Scientist: The target is thioredoxin-dependent peroxiredoxin: MVLETGDEAPEVTAPNQDGETVSPAFDDPTVVYFYPRDDTPGCTIEATQFQREHDAYQDAGVDVYGVSTDGVDSHREFCEAEGLEFDLLADPEGDLADRFGVDHSGGAAARTTFFLADGEVKSVYENVDPDGHARDVLGDALEDGSVTLSE

The starting minibinder is: SEEERRRARERFESMSPEERERFLRRLLKYLRFFGVEDITLEDVYELILGEFESADDRTIERLQRAAGPDRNFTLRDLKRVLRIAARELR

Predicted structure:
Amino acid sequence: MVLETGDEAPEVTAPNQDGETVSPAFDDPTVVYFYPRDDTPGCTIEATQFQREHDAYQDAGVDVYGVSTDGVDSHREFCEAEGLEFDLLADPEGDLADRFGVDHSGGAAARTTFFLADGEVKSVYENVDPDGHARDVLGDALEDGSVTLSE
Amino acid sequence: SEEERRRARERFESMSPEERERFLRRLLKYLRFFGVEDITLEDVYELILGEFESADDRTIERLQRAAGPDRNFTLRDLKRVLRIAARELR
């Protein structure tokens, strides 16, 4: 069962697209979005829209991490092809998906997004439609006052 | 609600010119985030003054034109921006 609002944020340690170990501290506002597979149309729309909103996410102080069961080399190629500046975390064994309760039984993570802050889950988005998602997630956080755009 | 709108108007009118400009510039950033890119600070000022009286269909149509055909600015987006504005005025 996916984590719910109010649940403690899991500990995460995983390699990014450059092979560097990343361990986000979810005390600061963070989006972790799970997606099925690099280089598919829906996943490309989702990633490029998070990149399109990158400046707004940075301005609001919100880090973004994409997670799939693809490996480091696949993520590197995907980041290079699409010009992504945020980290993609490799989860080939499904360890991160398991910690968040995200289904990956078909070998690919279900499309699920978490907004985390203050060490806990603040929002959960299941069965995500890629188009418009990146803006909606930040928009929800801005609307409810969890984060603000800088002056 | 009418009472919330009245309180927001009183708060806005009590601001110094500098405070008002900062508030309007923040709203401009939010409008641009939600897709309204062809908009000026003066336009934001007029929007806020109009909202103290009431929002109407002409407001959303104007903002949709400022967003352009590739960016879907909706009534939901307008309400989100207005909620943010109301929170900033509390």

Colleague: All structures and outcomes here are computed predictions, untested by experiment.

Scientist: Is it correct to say that the binder's Asp77Ser mutation improves predicted binding over the start?

Colleague: Correct, by a large margin. Neither side chain at this helix 5 position makes steady contact with the target. Elsewhere, binder Arg71 no longer sits near the like-charged target Arg135, and binder Arg26 gains contact with target Ser150. However, binder Lys29 loses a hydrogen bond to Ser150, and binder Arg80 its salt bridge to target Asp136. These shifts don't clearly explain the gain. This candidate becomes the running best.

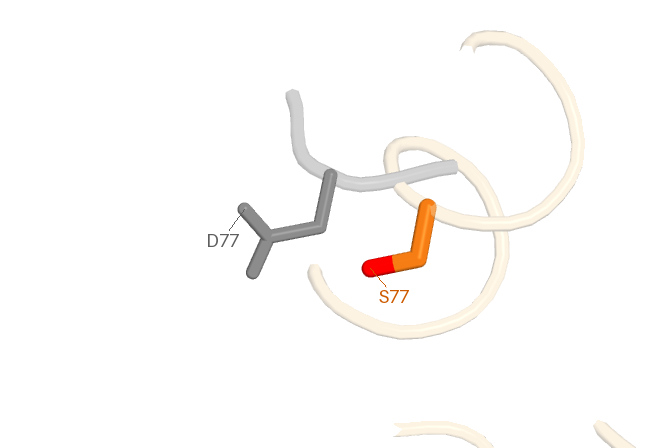
Asp77Ser, with the old side chain gray and the new one orange; target residues, blue in these close-ups, are too distant to appear here. Dashes in these pictures mark polar contacts in a single prediction; the text follows the consensus of the predictions, so the two can differ.

Scientist: Can Gly50Ala be regarded as beneficial for engaging the target?

Colleague: No, it is predicted to be inconsequential. Alanine generally suits a helix better than glycine, but this helix 3 position has no lasting target contact either way. Binder Lys29 regains its hydrogen bond to target Ser150, to no evident advantage. Gly50 stays.

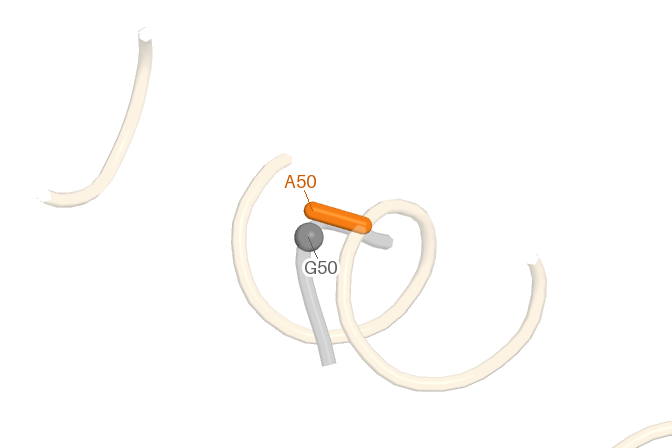
Gly50Ala, with no target residue near enough to draw.

Scientist: Is the Phe34Tyr candidate predicted to be the better binder?

Colleague: No, predicted worse. Phe34, in helix 2, rests against target Gly139. Tyrosine keeps that contact and adds hydrogen bonds to the target backbone at Gly139 and Glu143. That looks attractive, so the contacts don't account for the decline. The mutation is set aside.

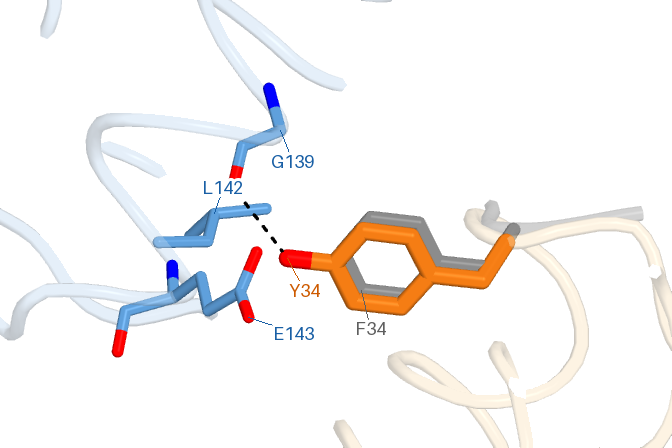
Phe34Tyr beside target Gly139, Leu142 and Glu143.

Scientist: Would Phe33Trp outperform the running best?

Colleague: No, it is predicted to underperform badly. Phe33, in helix 2, nestles among target Ala56, Arg135, Leu138, Gly139 and Leu142, a largely nonpolar patch. Tryptophan reaches target Glu53 and makes a backbone hydrogen bond to Arg135, but loses Gly139. Binder Arg26 also loses its hold on target Leu149, Ser150 and Glu151. The larger ring may fit only by displacing the helix.

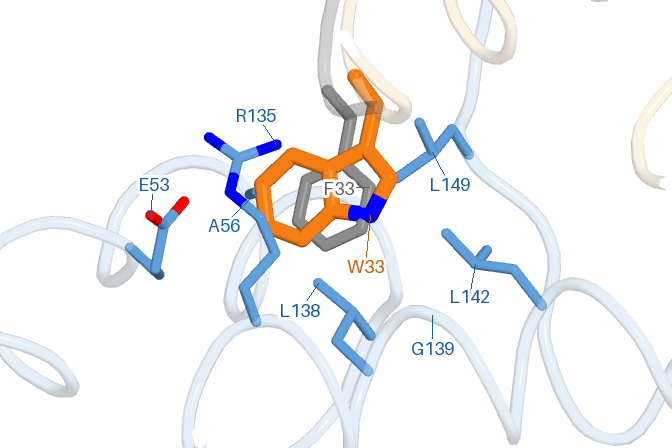
Phe33Trp among target Glu53, Ala56, Arg135, Leu138, Gly139 and Leu142.

Scientist: Does Arg80Phe help engagement?

Colleague: No, it is strongly detrimental in the predictions. Arg80, in helix 5, lies against target Glu143 and forms a salt bridge with it. Phenylalanine touches Glu143 and target Leu142 but cannot pair with a charge. Binder Ile84 also loses contact with Glu143, while binder Arg26 gains a hydrogen bond to target Thr148. The lost charge pairing probably outweighs these additions, so Arg80 stays.

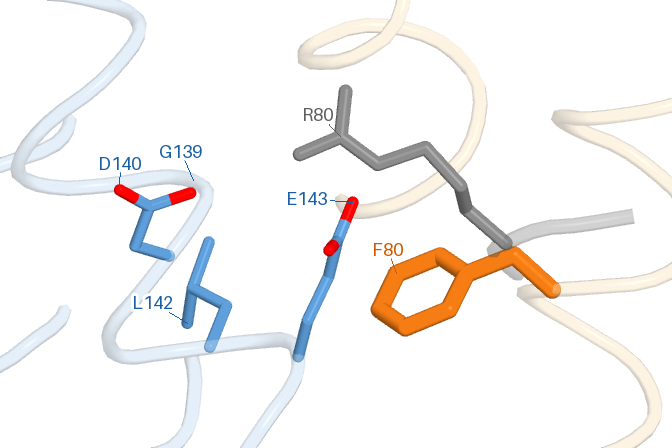
Arg80Phe near target Gly139, Asp140, Leu142 and Glu143.

Scientist: Is Lys29Arg expected to bind better?

Colleague: No, it is expected to bind worse. Lys29, in helix 2, forms a salt bridge with target Asp59, touches Leu149 and Ser150, and hydrogen-bonds to the Ser150 backbone. Arginine preserves the bridge and the hydrogen bond but trades Leu149 for Glu151. Charge alone seems insufficient, and the slimmer lysine may fit better.

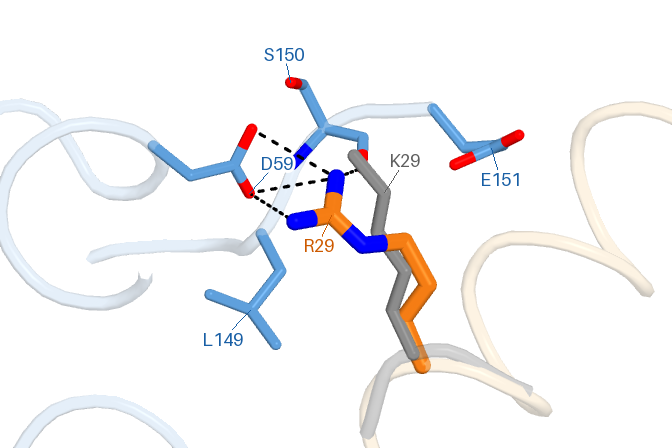
Lys29Arg with target Asp59, Leu149, Ser150 and Glu151.

Scientist: Is it correct that Glu2Ala/Arg26Leu outperforms the running best?

Colleague: Incorrect; predicted performance is on par. Position 2, in helix 1, makes no steady target contact. Arg26, in helix 2, lies along target Leu149, Ser150 and Glu151 and hydrogen-bonds to the Leu149 backbone. Leucine gives up that bond and Ser150 but still touches Leu149 and Glu151, which may be enough. Neither mutation is kept.

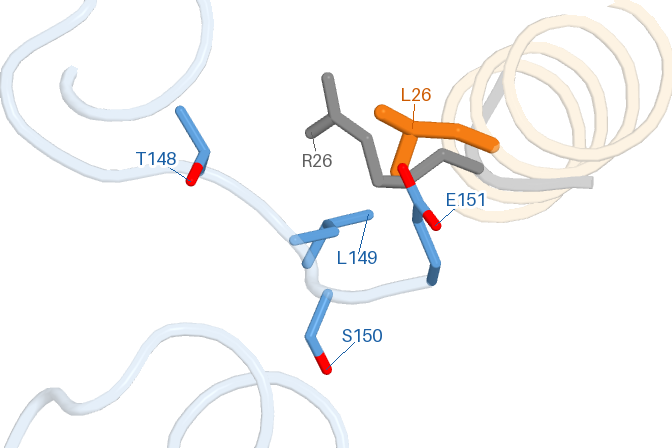
Arg26Leu alongside target Thr148, Leu149, Ser150 and Glu151.

Scientist: Can Phe33Ile be considered beneficial?

Colleague: No, it is predicted to be detrimental. Isoleucine retains target Leu138 and Leu142 but loses Ala56, Arg135 and Gly139. Salt bridges appear from binder Arg32 to target Glu53 and from binder Glu37 to target Arg135, although Arg32 also approaches that positive Arg135. They apparently cannot replace the ring's broad coverage.

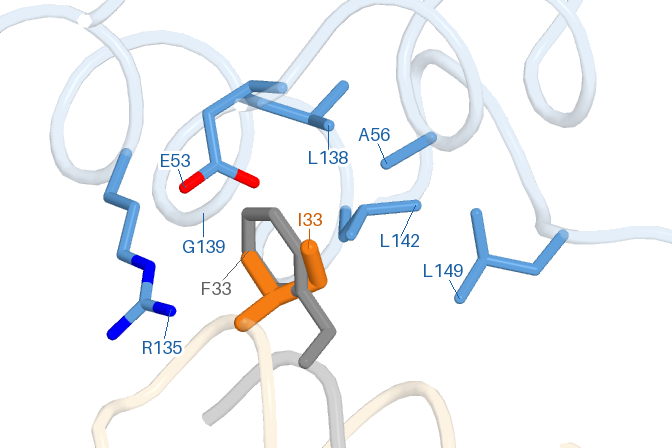
Phe33Ile amid target Ala56, Arg135, Leu138, Gly139 and Leu142.

Scientist: Is Tyr30Phe predicted to be the better binder?

Colleague: No, predicted far worse. Tyr30, in helix 2, sits against target Leu142 and Leu149 and hydrogen-bonds to the Leu149 backbone. With phenylalanine, the binder can't be placed reliably on the target. Only the hydroxyl is removed, which suggests that its hydrogen bond anchors the ring.

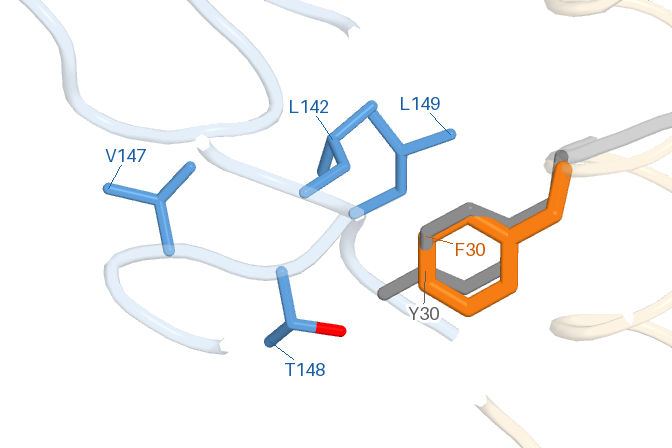
Tyr30Phe next to target Leu142, Val147, Thr148 and Leu149.

Scientist: Does Arg26Tyr outperform the running best?

Colleague: No, they are predicted to be level. Tyrosine reproduces arginine's contacts with target Leu149, Ser150 and Glu151, including the hydrogen bond to the Leu149 backbone, and binder Lys29 regains a hydrogen bond to Ser150. Positive charge appears dispensable at position 26, but with no gain, arginine stays.

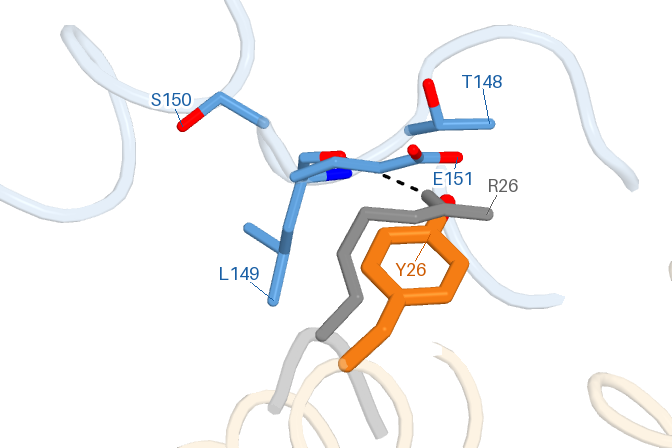
Arg26Tyr alongside target Thr148, Leu149, Ser150 and Glu151.

Scientist: Is Lys29Leu/Arg80Tyr beneficial for engagement?

Colleague: No, it is predicted to be highly detrimental, leaving no dependable bound arrangement. The mutations remove the positive charges that pair with target Asp59 and Glu143, respectively. That is a plausible cause, though this candidate can't show how much each contributes.

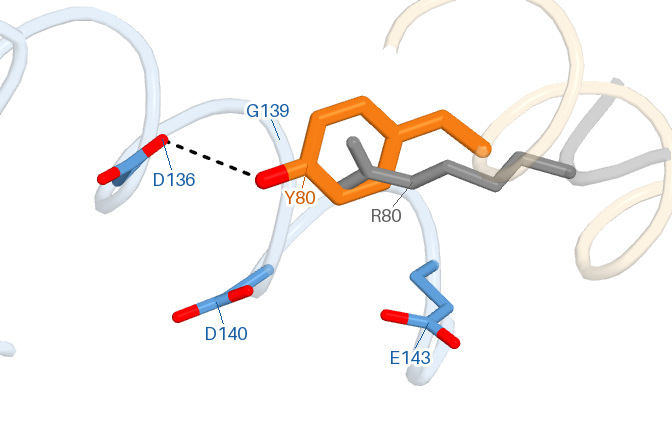
Arg80Tyr near target Asp136, Gly139, Asp140 and Glu143.

Scientist: Should we expect Phe33Leu to bind better?

Colleague: No, the prediction is far worse, and the binder's position on the target becomes uncertain. Leucine is hydrophobic but lacks the flat ring that spans from target Ala56 to Leu142. Together with isoleucine and tryptophan, it suggests that this patch selects for size and shape.

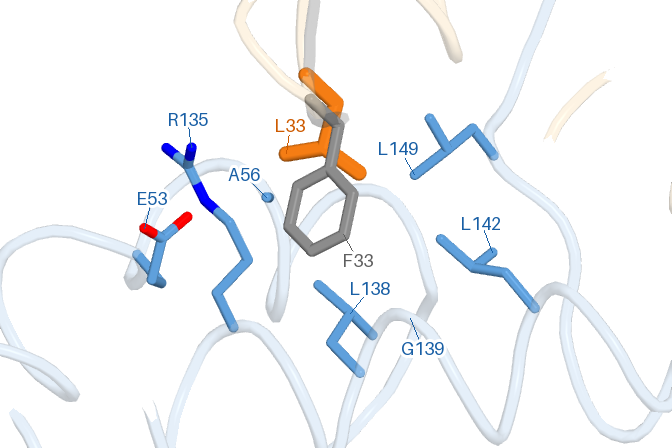
Phe33Leu amid target Ala56, Arg135, Leu138, Gly139 and Leu142.

Scientist: Is it correct to say that Glu88Leu outperforms the running best?

Colleague: Correct; it is predicted to do better. Either side chain at this helix 5 position only grazes target Thr148. However, binder Arg26 gains a hydrogen bond to Thr148, and binder Lys29 one to target Ser150. Both have appeared in candidates that didn't improve, so they are an incomplete explanation. Removing a negative charge near an acidic target may help. This becomes the running best, carrying Asp77Ser/Glu88Leu.

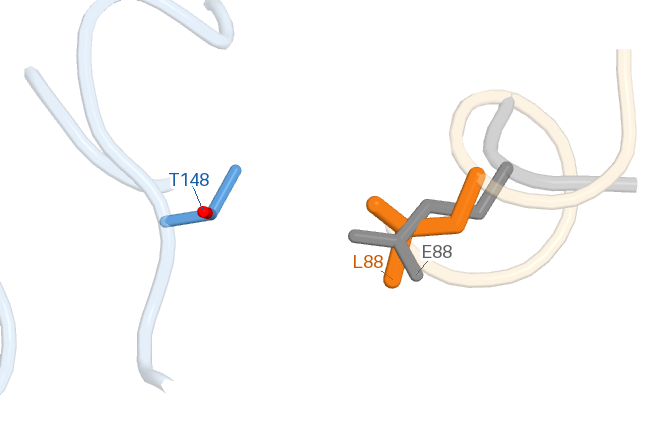
Glu88Leu near target Thr148.

Scientist: Can Val44Ala be regarded as beneficial?

Colleague: No, its predicted effect is negligible. Neither valine nor the smaller alanine at this helix 3 position engages the target consistently, and the interface is unchanged. Val44 stays.

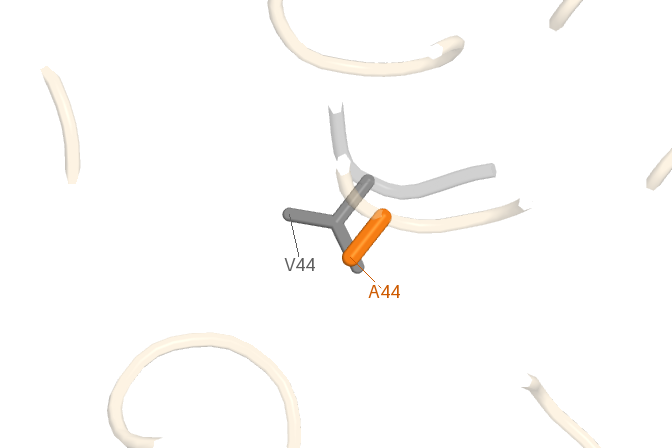
Val44Ala, with no target residue within drawing range.

Scientist: Is Phe33Asp predicted to be the better binder?

Colleague: No, predicted far worse, with no trustworthy placement on the target. Aspartate offers a short, charged side chain where the ring covered target Leu138 and Leu142. It probably leaves that greasy surface unfilled, and any pairing with nearby target Arg135 appears unable to compensate.

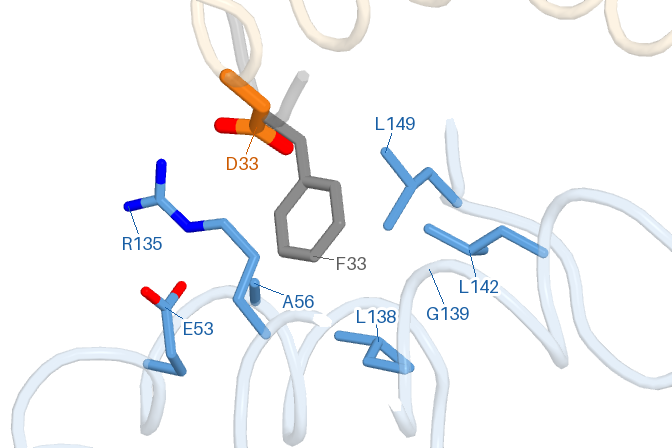
Phe33Asp, overlaid on the earlier design's pose, with target Ala56, Arg135, Leu138, Gly139 and Leu142.

Scientist: Would Phe34Tyr/Gln64Val outperform the running best?

Colleague: Yes, it is predicted to outperform it. Tyr34 again keeps the contact with target Gly139 and adds hydrogen bonds to the Gly139 and Glu143 backbone. Position 64, in helix 4, has no steady target contact before or after. Phe34Tyr alone did worse in a binder lacking Leu88, and Gln64Val is untested alone, so neither can take the credit. Both join the running best.

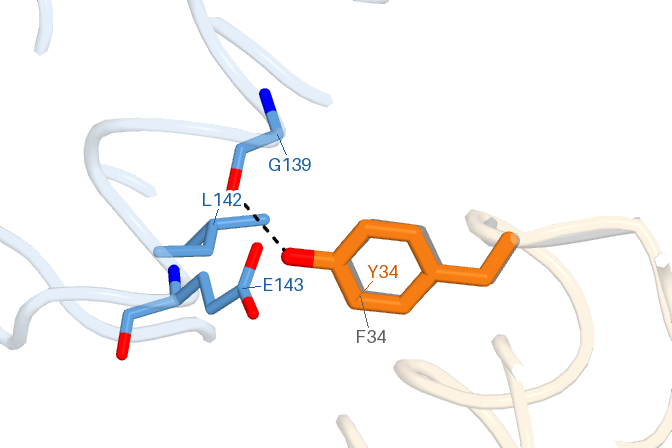
Phe34Tyr beside target Gly139, Leu142 and Glu143.

Scientist: Does Arg65Pro benefit engagement?

Colleague: No, it makes little predicted difference. Proline can disrupt a helix, yet it seems tolerated at this spot in helix 4, where neither residue holds a contact with the target. It isn't carried forward.

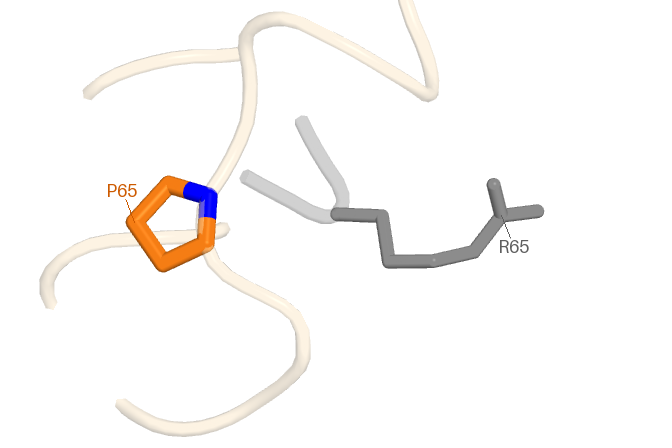
Arg65Pro, with no target residue close enough to show.

Scientist: Is Arg26Leu/Phe73Ala predicted to bind better?

Colleague: No, predicted comparable. Leu26 touches target Leu149 and Glu151 but forfeits arginine's hydrogen bonds to Thr148 and the Leu149 backbone. Binder Lys29 also loses a hydrogen bond to target Ser150. Position 73, in helix 5, has no stable target contact either way. Position 26 again looks tolerant, and the running best stands.

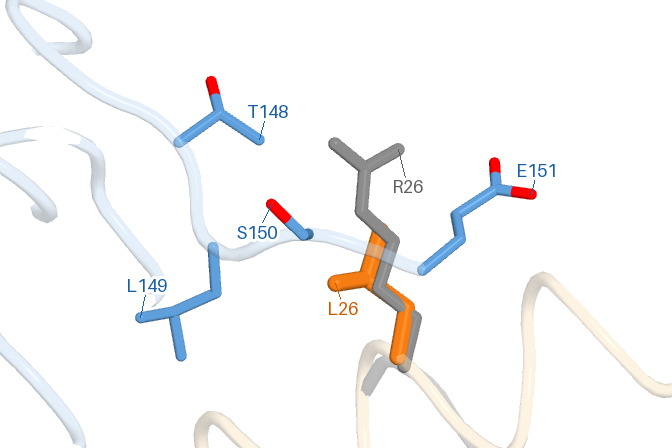
Arg26Leu alongside target Thr148, Leu149, Ser150 and Glu151.

Scientist: Which design comes out best overall?

Colleague: The one carrying Phe34Tyr/Gln64Val/Asp77Ser/Glu88Leu. It is predicted to bind far better than the start, with a confidently modelled interface. Its sequence is: SEEERRRARERFESMSPEERERFLRRLLKYLRFYGVEDITLEDVYELILGEFESADDRTIERLVRAAGPDRNFTLRSLKRVLRIAARLLR

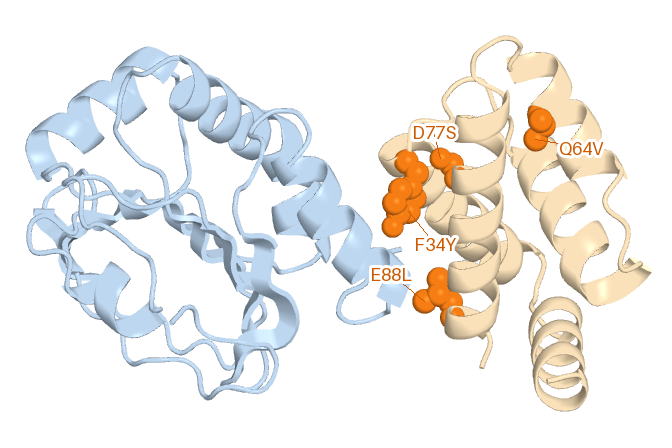
The final complex, with the target pale blue, the binder pale orange and side chains that differ from the start as orange spheres.

Scientist: What does this target want from a binder?

Colleague: The predictions favor an interface carried by binder helices 2 and 5. Helix 2 needs phenylalanine at 33, covering the patch around target Leu138 and Leu142, and tyrosine at 30, whose hydroxyl appears to secure the target's Leu149 backbone. Lysine is preferred at 29, pairing with target Asp59. Position 26 accepts arginine, tyrosine or leucine along the target's tail, while tyrosine at 34 is favored only in combination with other mutations.

On helix 5, the predictions favor arginine at 80, bridging to target Glu143, which binder Arg83, Ile84 and Arg87 also contact. Serine at 77 and leucine at 88 do better than the original acidic residues, despite little or no direct contact.

They disfavor resizing or charging the side chain at 33, removing the hydroxyl at 30, lengthening Lys29 to arginine, and exchanging the salt bridge at 80 for an aromatic ring. Extra contacts alone do not reliably improve predicted binding.